# Mutating a nanobody against a Bacteroidota sorting domain protein

The target is a secretion system C-terminal sorting domain-containing protein from Bacteroidota.

Target sequence: MSVDNTPGAWSTIDMFTTLASKESVDFATETINNNVSVYPNPVRDVLTVELTTEVAQNTVVKVFDMSGRLVKQIQANAEIGVNNIAVNLSDVSAGVYQVQVFANDKLTHISKVSKQD

Starting nanobody, numbered sequentially along the chain: QVQLVESGGGLVQAGGSLKVSCAASGRTSRIVGVAWFRQAPGKEREFVSGIFINGITFYADSVKGRFTISRDNTKNTVSLQMDSLKPEDTAVYYCAAVERRGGPFVSPELYHYWGQGTQVTVSS

Predicted structure:
Amino acid sequence: MSVDNTPGAWSTIDMFTTLASKESVDFATETINNNVSVYPNPVRDVLTVELTTEVAQNTVVKVFDMSGRLVKQIQANAEIGVNNIAVNLSDVSAGVYQVQVFANDKLTHISKVSKQD
Amino acid sequence: QVQLVESGGGLVQAGGSLKVSCAASGRTSRIVGVAWFRQAPGKEREFVSGIFINGITFYADSVKGRFTISRDNTKNTVSLQMDSLKPEDTAVYYCAAVERRGGPFVSPELYHYWGQGTQVTVSS
Repeated sequence: MSVDNTPGAWSTIDMFTTLASKESVDFATETINNNVSVYPNPVRDVLTVELTTEVAQNTVVKVFDMSGRLVKQIQANAEIGVNNIAVNLSDVSAGVYQVQVFANDKLTHISKVSKQD
Repeated sequence: QVQLVESGGGLVQAGGSLKVSCAASGRTSRIVGVAWFRQAPGKEREFVSGIFINGITFYADSVKGRFTISRDNTKNTVSLQMDSLKPEDTAVYYCAAVERRGGPFVSPELYHYWGQGTQVTVSS
């Protein structure tokens, strides 16, 4: 050992490399509020967004068609417990729609719904 | 900061299959969606497919039934299996990711992070 010039800095570099690689975790999913139900699907006239929350929060529901057009936006103040937000789709065309639900300006739920005439 | 790296592009004959993959690294915990876009020469970048929170998937009409998007959260990868390929599918394929903001998922402007692209060429 006394003649070994192996530097201790090598071990320090390995430690930092290990810490940096641990920053890479699960992507594409972060569950903040998983108590959202969107129904019926298919829908003819009125879509219900049912939100169950443990905190009072501002809620926004946005509905996009597959061309990217915003066709509906509803704002609601969600209270603790079960909240039902009605989205009237009677005047939109049949097709597939993206439904996005926001809590305090952050996207928390995405649904795909089929609108029928 | 999130980095996206595509792989798996190449040359394939019409009717063949190819799988492209997107590996994500960095602070990915805020990513709520990953989508594939493609751009053929002289054309605008177009939405191909996306996978979002709760595993919800969307497909452009031109690829529905032929392409399958999937996610492996343990490897932080999103893959696009492309079957029954046609010359019209020839393009640079880009992986893109969106944080916890919303908007029209088919629009490139929504996406915060982009890979550098991988070429897919389908010969007749």

All structures and changes in binding described here are predictions, not measurements.

## F52Y/V106T

What happens when the binder gains two hydroxyl groups, through F52Y in CDR2 and V106T in CDR3?

Result: Predicted binding is improved, and this variant becomes the running best. V106 rests against target M66 and S67. The similarly sized threonine stays against M66 and adds hydrogen bonds to the target backbone at M66 and G68. Position 52 touches target I110 with either ring, while the backbone of binder S29 gains a hydrogen bond to target T29. The new bonds plausibly explain the gain, though neither mutation is tested alone.

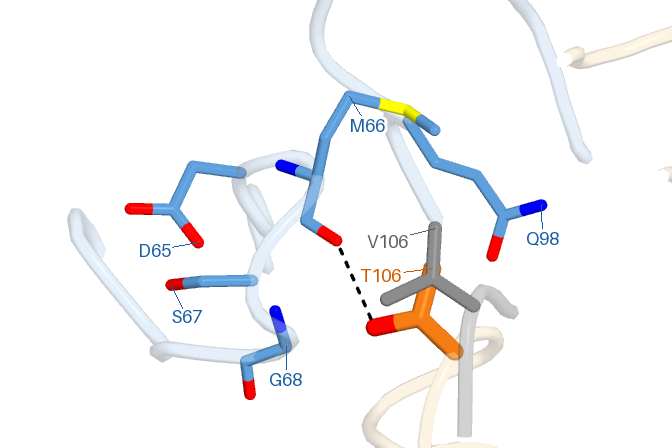
V106T, with the old side chain in gray, the new one in orange, and target residues including M66, S67 and G68 in blue. Here and below, any dashes link polar atoms that lie close in one sampled model; the description keeps to bonds found in a majority of the models.

## I53V/G102V

Does it help to place valine at both position 53 in CDR2 and position 102 in CDR3?

Result: The predicted effect is strongly negative. In the running best, I53 contacts target A28, H109 and I110, while G102 grazes target Q100, F102 and L107. The variant cannot be placed reliably on the target. Valine might restrict a loop conformation that glycine allows, but the pair does not separate the two mutations.

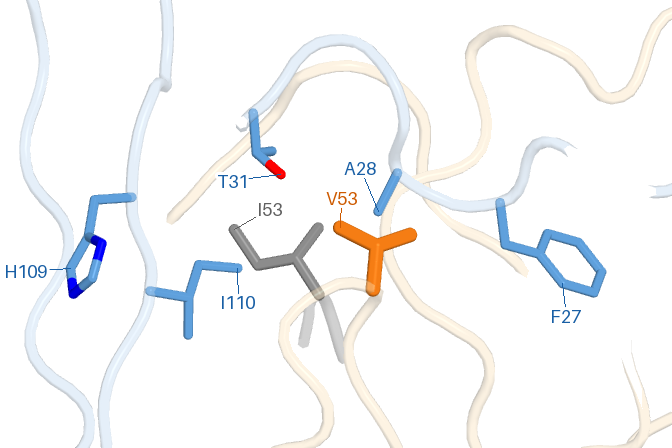
I53V overlaid on the earlier pose, near target A28, H109 and I110.

## I56F/T106L

Can larger hydrophobic side chains, from I56F in CDR2 and T106L in CDR3, add useful packing?

Result: This variant underperforms badly in silico. Beforehand, I56 lies against target K112, and T106 bonds to the target backbone at M66 and G68. Leucine's side chain cannot make those bonds, and phenylalanine needs more room than isoleucine. With no dependable model of the new complex, either could be responsible.

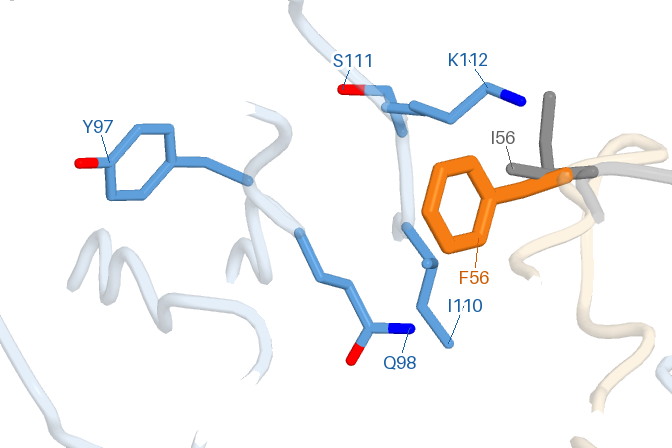
I56F superimposed on the earlier pose, beside target I110, S111 and K112.

## I31S/G103A

How does the binder respond to a small polar residue at 31 in CDR1 and an added methyl group at 103 in CDR3?

Result: It is predicted to bind far more weakly, and no clear binding mode emerges. Both original residues make hydrogen bonds through their backbones, I31 to target A28 and G103 to target Q100. I31 also leans on target F27. Serine would offer that ring little hydrophobic surface, and alanine may distort CDR3.

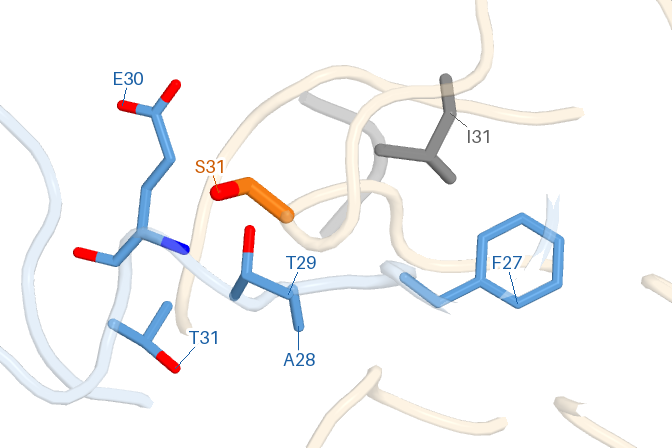
I31S placed on the earlier pose, with target F27, A28 and T29.

## I53V/V98T

What if I53V in CDR2 is paired with V98T in CDR3?

Result: Predicted binding is sharply reduced, and the binder's placement becomes uncertain. I53V trims a side chain that meets target A28, H109 and I110. V98 has no consistent contact with the target, so any cost of making it polar may be indirect, perhaps through the support it gives CDR3.

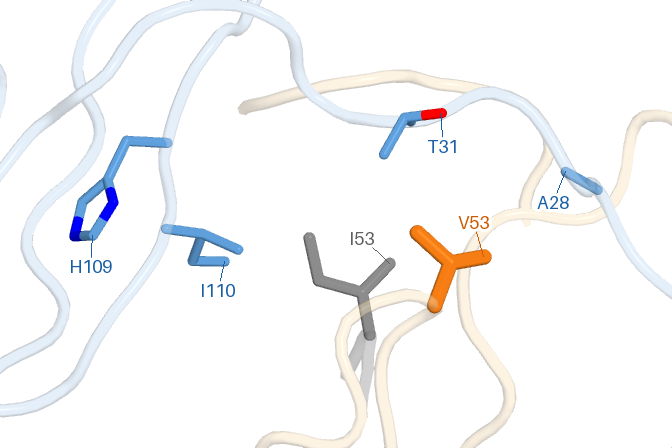
I53V among target A28, T31, H109 and I110.

## T106F

Is an aromatic ring a good substitute for threonine at 106 in CDR3?

Result: T106F alone is predicted to be very harmful. It removes the hydroxyl that bonds to the target backbone at M66 and G68, and no convincing complex is found. The site seems to suit a compact residue, which fits valine and threonine being accommodated while the leucine and phenylalanine variants fare poorly.

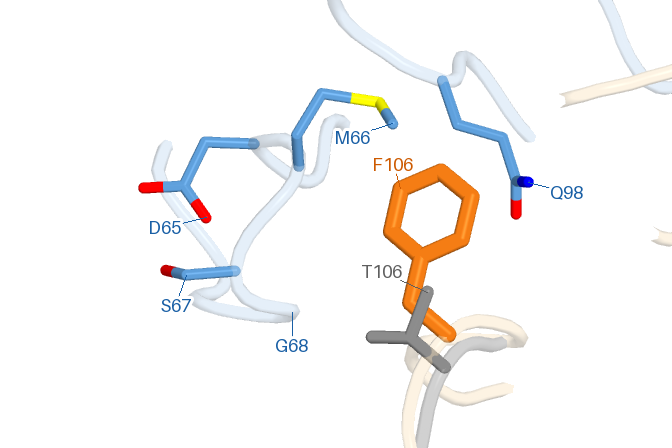
T106F beside the target loop from D65 to G68.

## R30S/G102A

Do mutations with little direct contact at stake, R30S in CDR1 and G102A in CDR3, make a difference?

Result: The pair has a large negative predicted effect and yields no trustworthy pose. R30 has no stable partner on the target, and G102 only brushes target Q100, F102 and L107. Both variants that replace G102 do badly, hinting that the loop needs glycine, although each carries a second mutation.

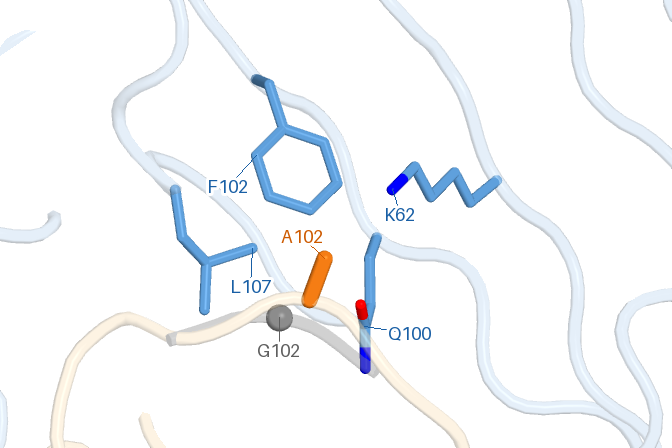
G102A mapped onto the earlier pose, near target Q100, F102 and L107.

## I53V

What does I53V in CDR2 do on its own?

Result: It outperforms the running best in silico and is carried forward. Valine keeps the contact with target I110 but gives up those with A28 and H109. The binder shifts, and its R100 now lies against target L107 and bonds to that residue's backbone. Meanwhile, binder A24 leaves target F27, and binder Y52 leaves target I110.

The shorter side chain may let the binder settle more favorably. The earlier losses involving I53V therefore point to G102V and V98T, either in themselves or in combination with it.

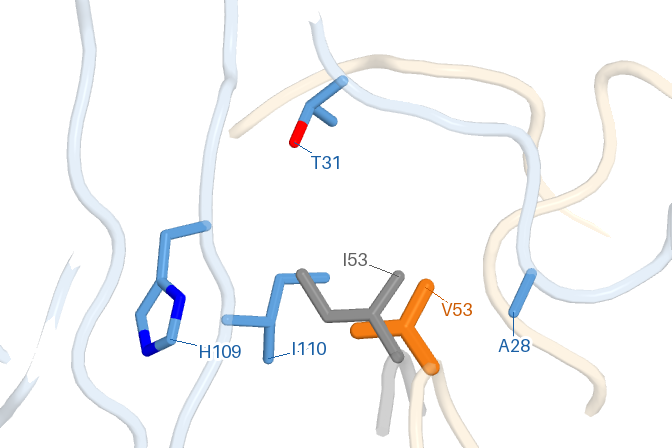
I53V with target A28, T31, H109 and I110.

## S29D/F58V

How does a negative charge at 29 in CDR1 combine with a smaller residue at 58 in CDR2?

Result: The variant is predicted to bind much more weakly, and its position on the target is unresolved. S29 hardly reaches target D26 and T29, whereas F58 spreads across target M66, V96, Y97, Q98 and K112. Valine probably cannot cover that patch, and aspartate could also be repelled by target D26.

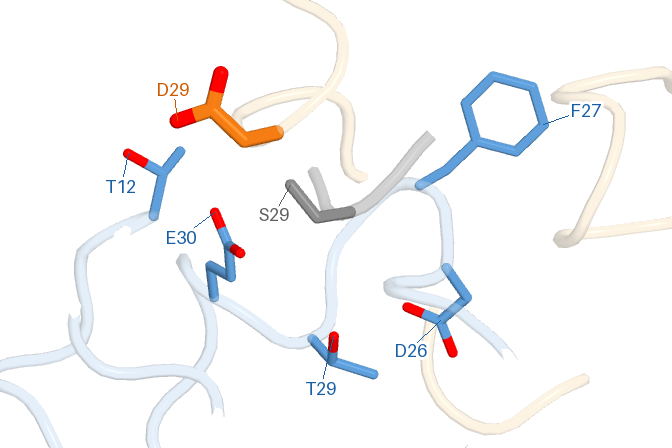
S29D near target D26, F27, T29 and E30.

## Y59W

Would a larger ring at position 59 in CDR2 be useful?

Result: Predicted binding is greatly reduced. Tyrosine skims target M66, and tryptophan makes only glancing contact with target M66 and K112. As the pose shifts, binder A24 and V78 reach target F27, but binder F47 loses target M66, binder R100 stops packing against target L107, and binder T106 loses its bond to target G68. These losses appear to outweigh the gains.

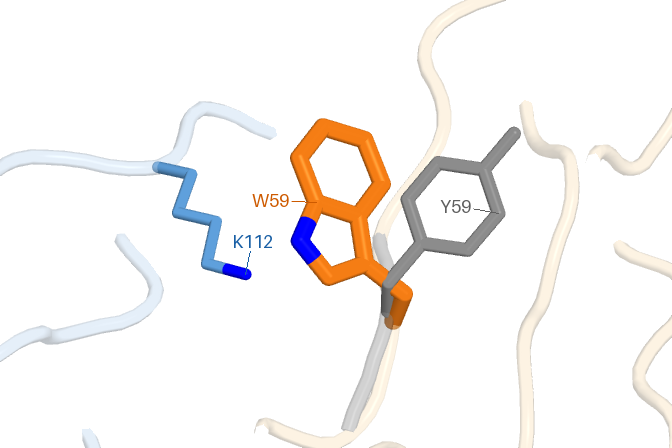
Y59W beside target K112, with the old binder overlaid on the new pose.

## N54V

What comes of exchanging the polar N54 in CDR2 for a hydrophobic valine?

Result: The mutation is predicted to be highly harmful. N54 has no persistent target contact, and valine gains only faint ones with target D4, T6, W10, S11 and I110. The binder moves: its T106 gains a bond to the backbone of target S67, but its F47 and T106 no longer pack against target M66, nor its R100 against target L107. Light new contacts seem a poor trade for established packing.

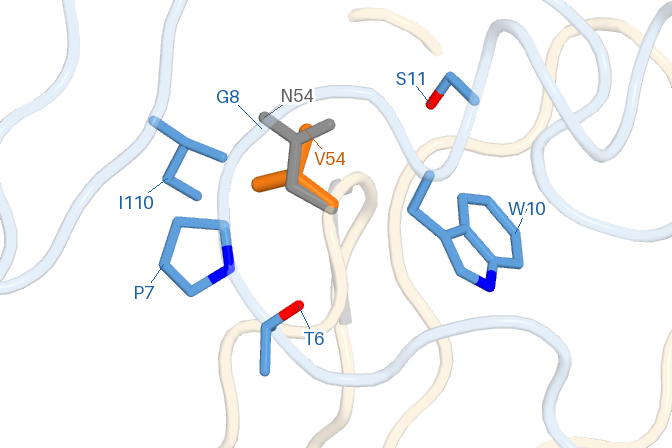
N54V near target T6, W10, S11 and I110, with the old binder set on the new pose.

## R27T/R100L

What follows from replacing two arginines, with threonine at 27 in CDR1 and leucine at 100 in CDR3?

Result: The predicted effect is positive, making this the running best. Position 27 has no steady contact before or after. Position 100 gives up its packing and hydrogen bond with target L107 and instead meets target T31. In the shifted pose, binder V32 also reaches target I110. Hydrophobic packing may more than repay the lost bond, though R27T or the lower positive charge could contribute.

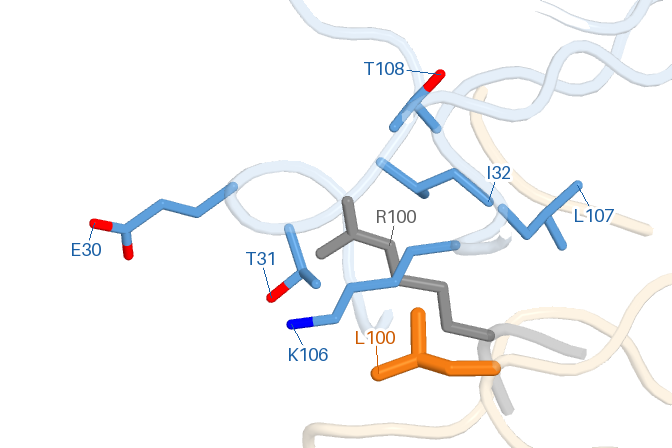
R100L among target E30, T31, I32 and L107.

## Y52N/F105Y

How does the binder fare if position 52 in CDR2 loses its ring and position 105 in CDR3 gains a hydroxyl?

Result: It underperforms by a wide margin in silico, with no well-defined complex. Y52 only lightly touches target D26 and Q98 in the running best, while F105 nestles against target F64, M66 and Q98. Burying a hydroxyl in that largely hydrophobic patch could be costly, but Y52N may matter too.

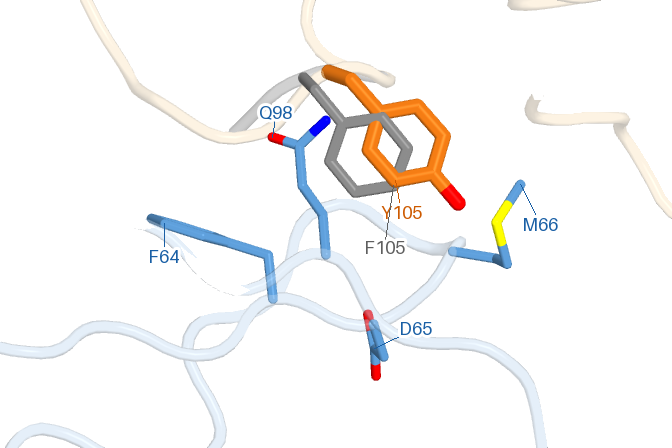
F105Y laid over the earlier pose, with target F64, M66 and Q98.

## R30T/F58L

Can leucine stand in for F58 in CDR2 while threonine replaces R30 in CDR1?

Result: Predicted binding is severely reduced, and the variant finds no reliable orientation. R30 has just a marginal contact with target A28. F58 still spans target M66, V96, Y97, Q98 and K112. As with valine, the result suggests that hydrophobicity cannot replace a broad, flat ring, though neither substitution is isolated.

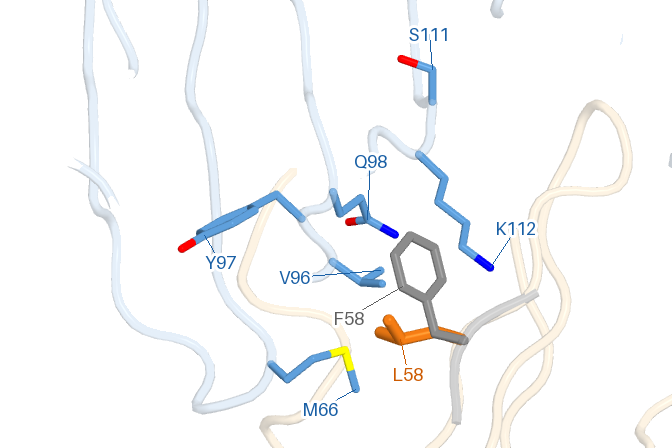
F58L superimposed on the earlier pose, near target M66, V96, Q98 and K112.

## G55E/F58Y

What about tyrosine at 58, together with glutamate at 55, both in CDR2?

Result: Much weaker binding is predicted. Y58 retains most of the packing of F58 and adds a hydrogen bond to the backbone of target Y97. G55 grazes target D26, but E55 finds no steady partner. The pose shifts, and binder framework residue R71 loses its packing and salt bridge with target D26. Repulsion between the two acidic residues is a plausible cause, although a cost from the tyrosine cannot be excluded.

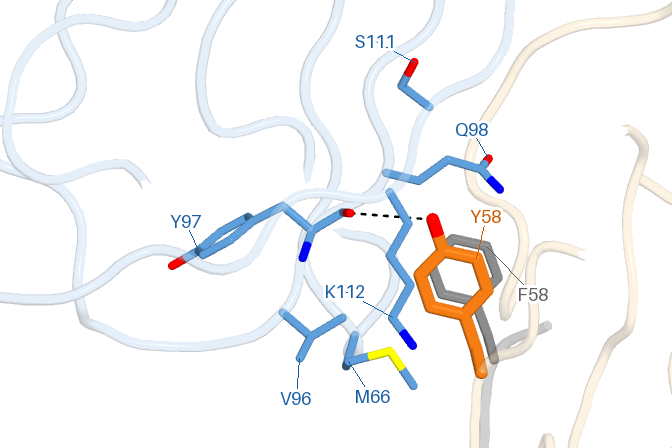
F58Y with target M66, V96, Y97, Q98 and K112.

## I31V/F105Y

How do two conservative mutations, I31V in CDR1 and F105Y in CDR3, work together?

Result: The combination is predicted to be very harmful, leaving no credible bound structure. Valine shortens the side chain that meets target F27, and tyrosine adds polarity where F105 meets target F64, M66 and Q98. F105Y appears in two poor variants, which casts suspicion on it without proving it responsible.

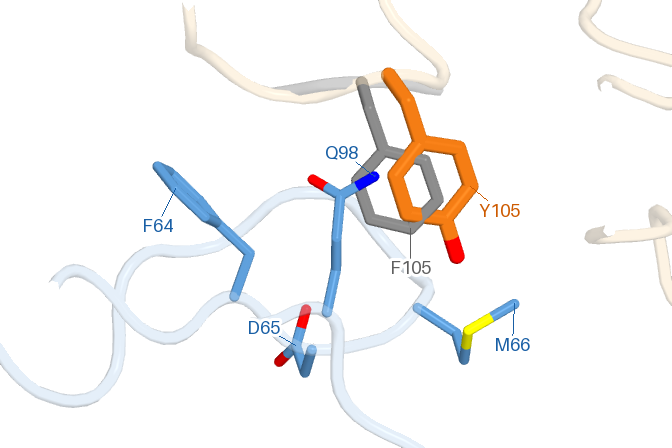
F105Y beside target F64, D65, M66 and Q98.

## The final design and what the target wants

The overall best carries R27T/F52Y/I53V/R100L/V106T. It is predicted to bind far more tightly than the starting nanobody, with a confidently modelled interface.

Final sequence: QVQLVESGGGLVQAGGSLKVSCAASGTTSRIVGVAWFRQAPGKEREFVSGIYVNGITFYADSVKGRFTISRDNTKNTVSLQMDSLKPEDTAVYYCAAVELRGGPFTSPELYHYWGQGTQVTVSS

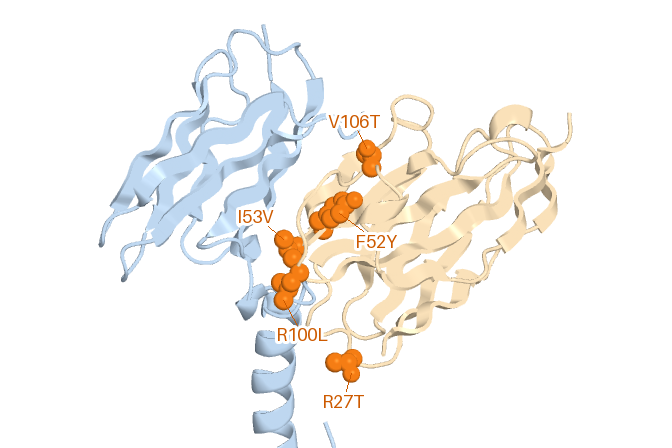
The final complex, with the target in pale blue, the binder in pale orange, and side chains that differ from the start as orange spheres.

The predictions favor a binder that surrounds target M66, using phenylalanines at 47, 58 and 105 and a compact threonine at 106 that bonds to the target backbone. They also favor aliphatic side chains: binder I31 and V34 against target F27, binder V32, V53 and I56 around target I110, and binder L100 against target T31. At 53, valine is preferred to isoleucine.

Polar contacts complete the modelled interface. Binder R71 forms a salt bridge with target D26, and the backbones of binder I31, N54, T57 and G103 bond to target A28, D26, K112 and Q100, respectively.

The clearest things to avoid are phenylalanine at 106, tryptophan at 59 and valine at 54. With less certainty, because the mutations come in pairs, the predictions also disfavor replacing binder G102 or G103, shrinking I31 or F58, adding a hydroxyl at 98 or 105, and placing acidic residues near target D26.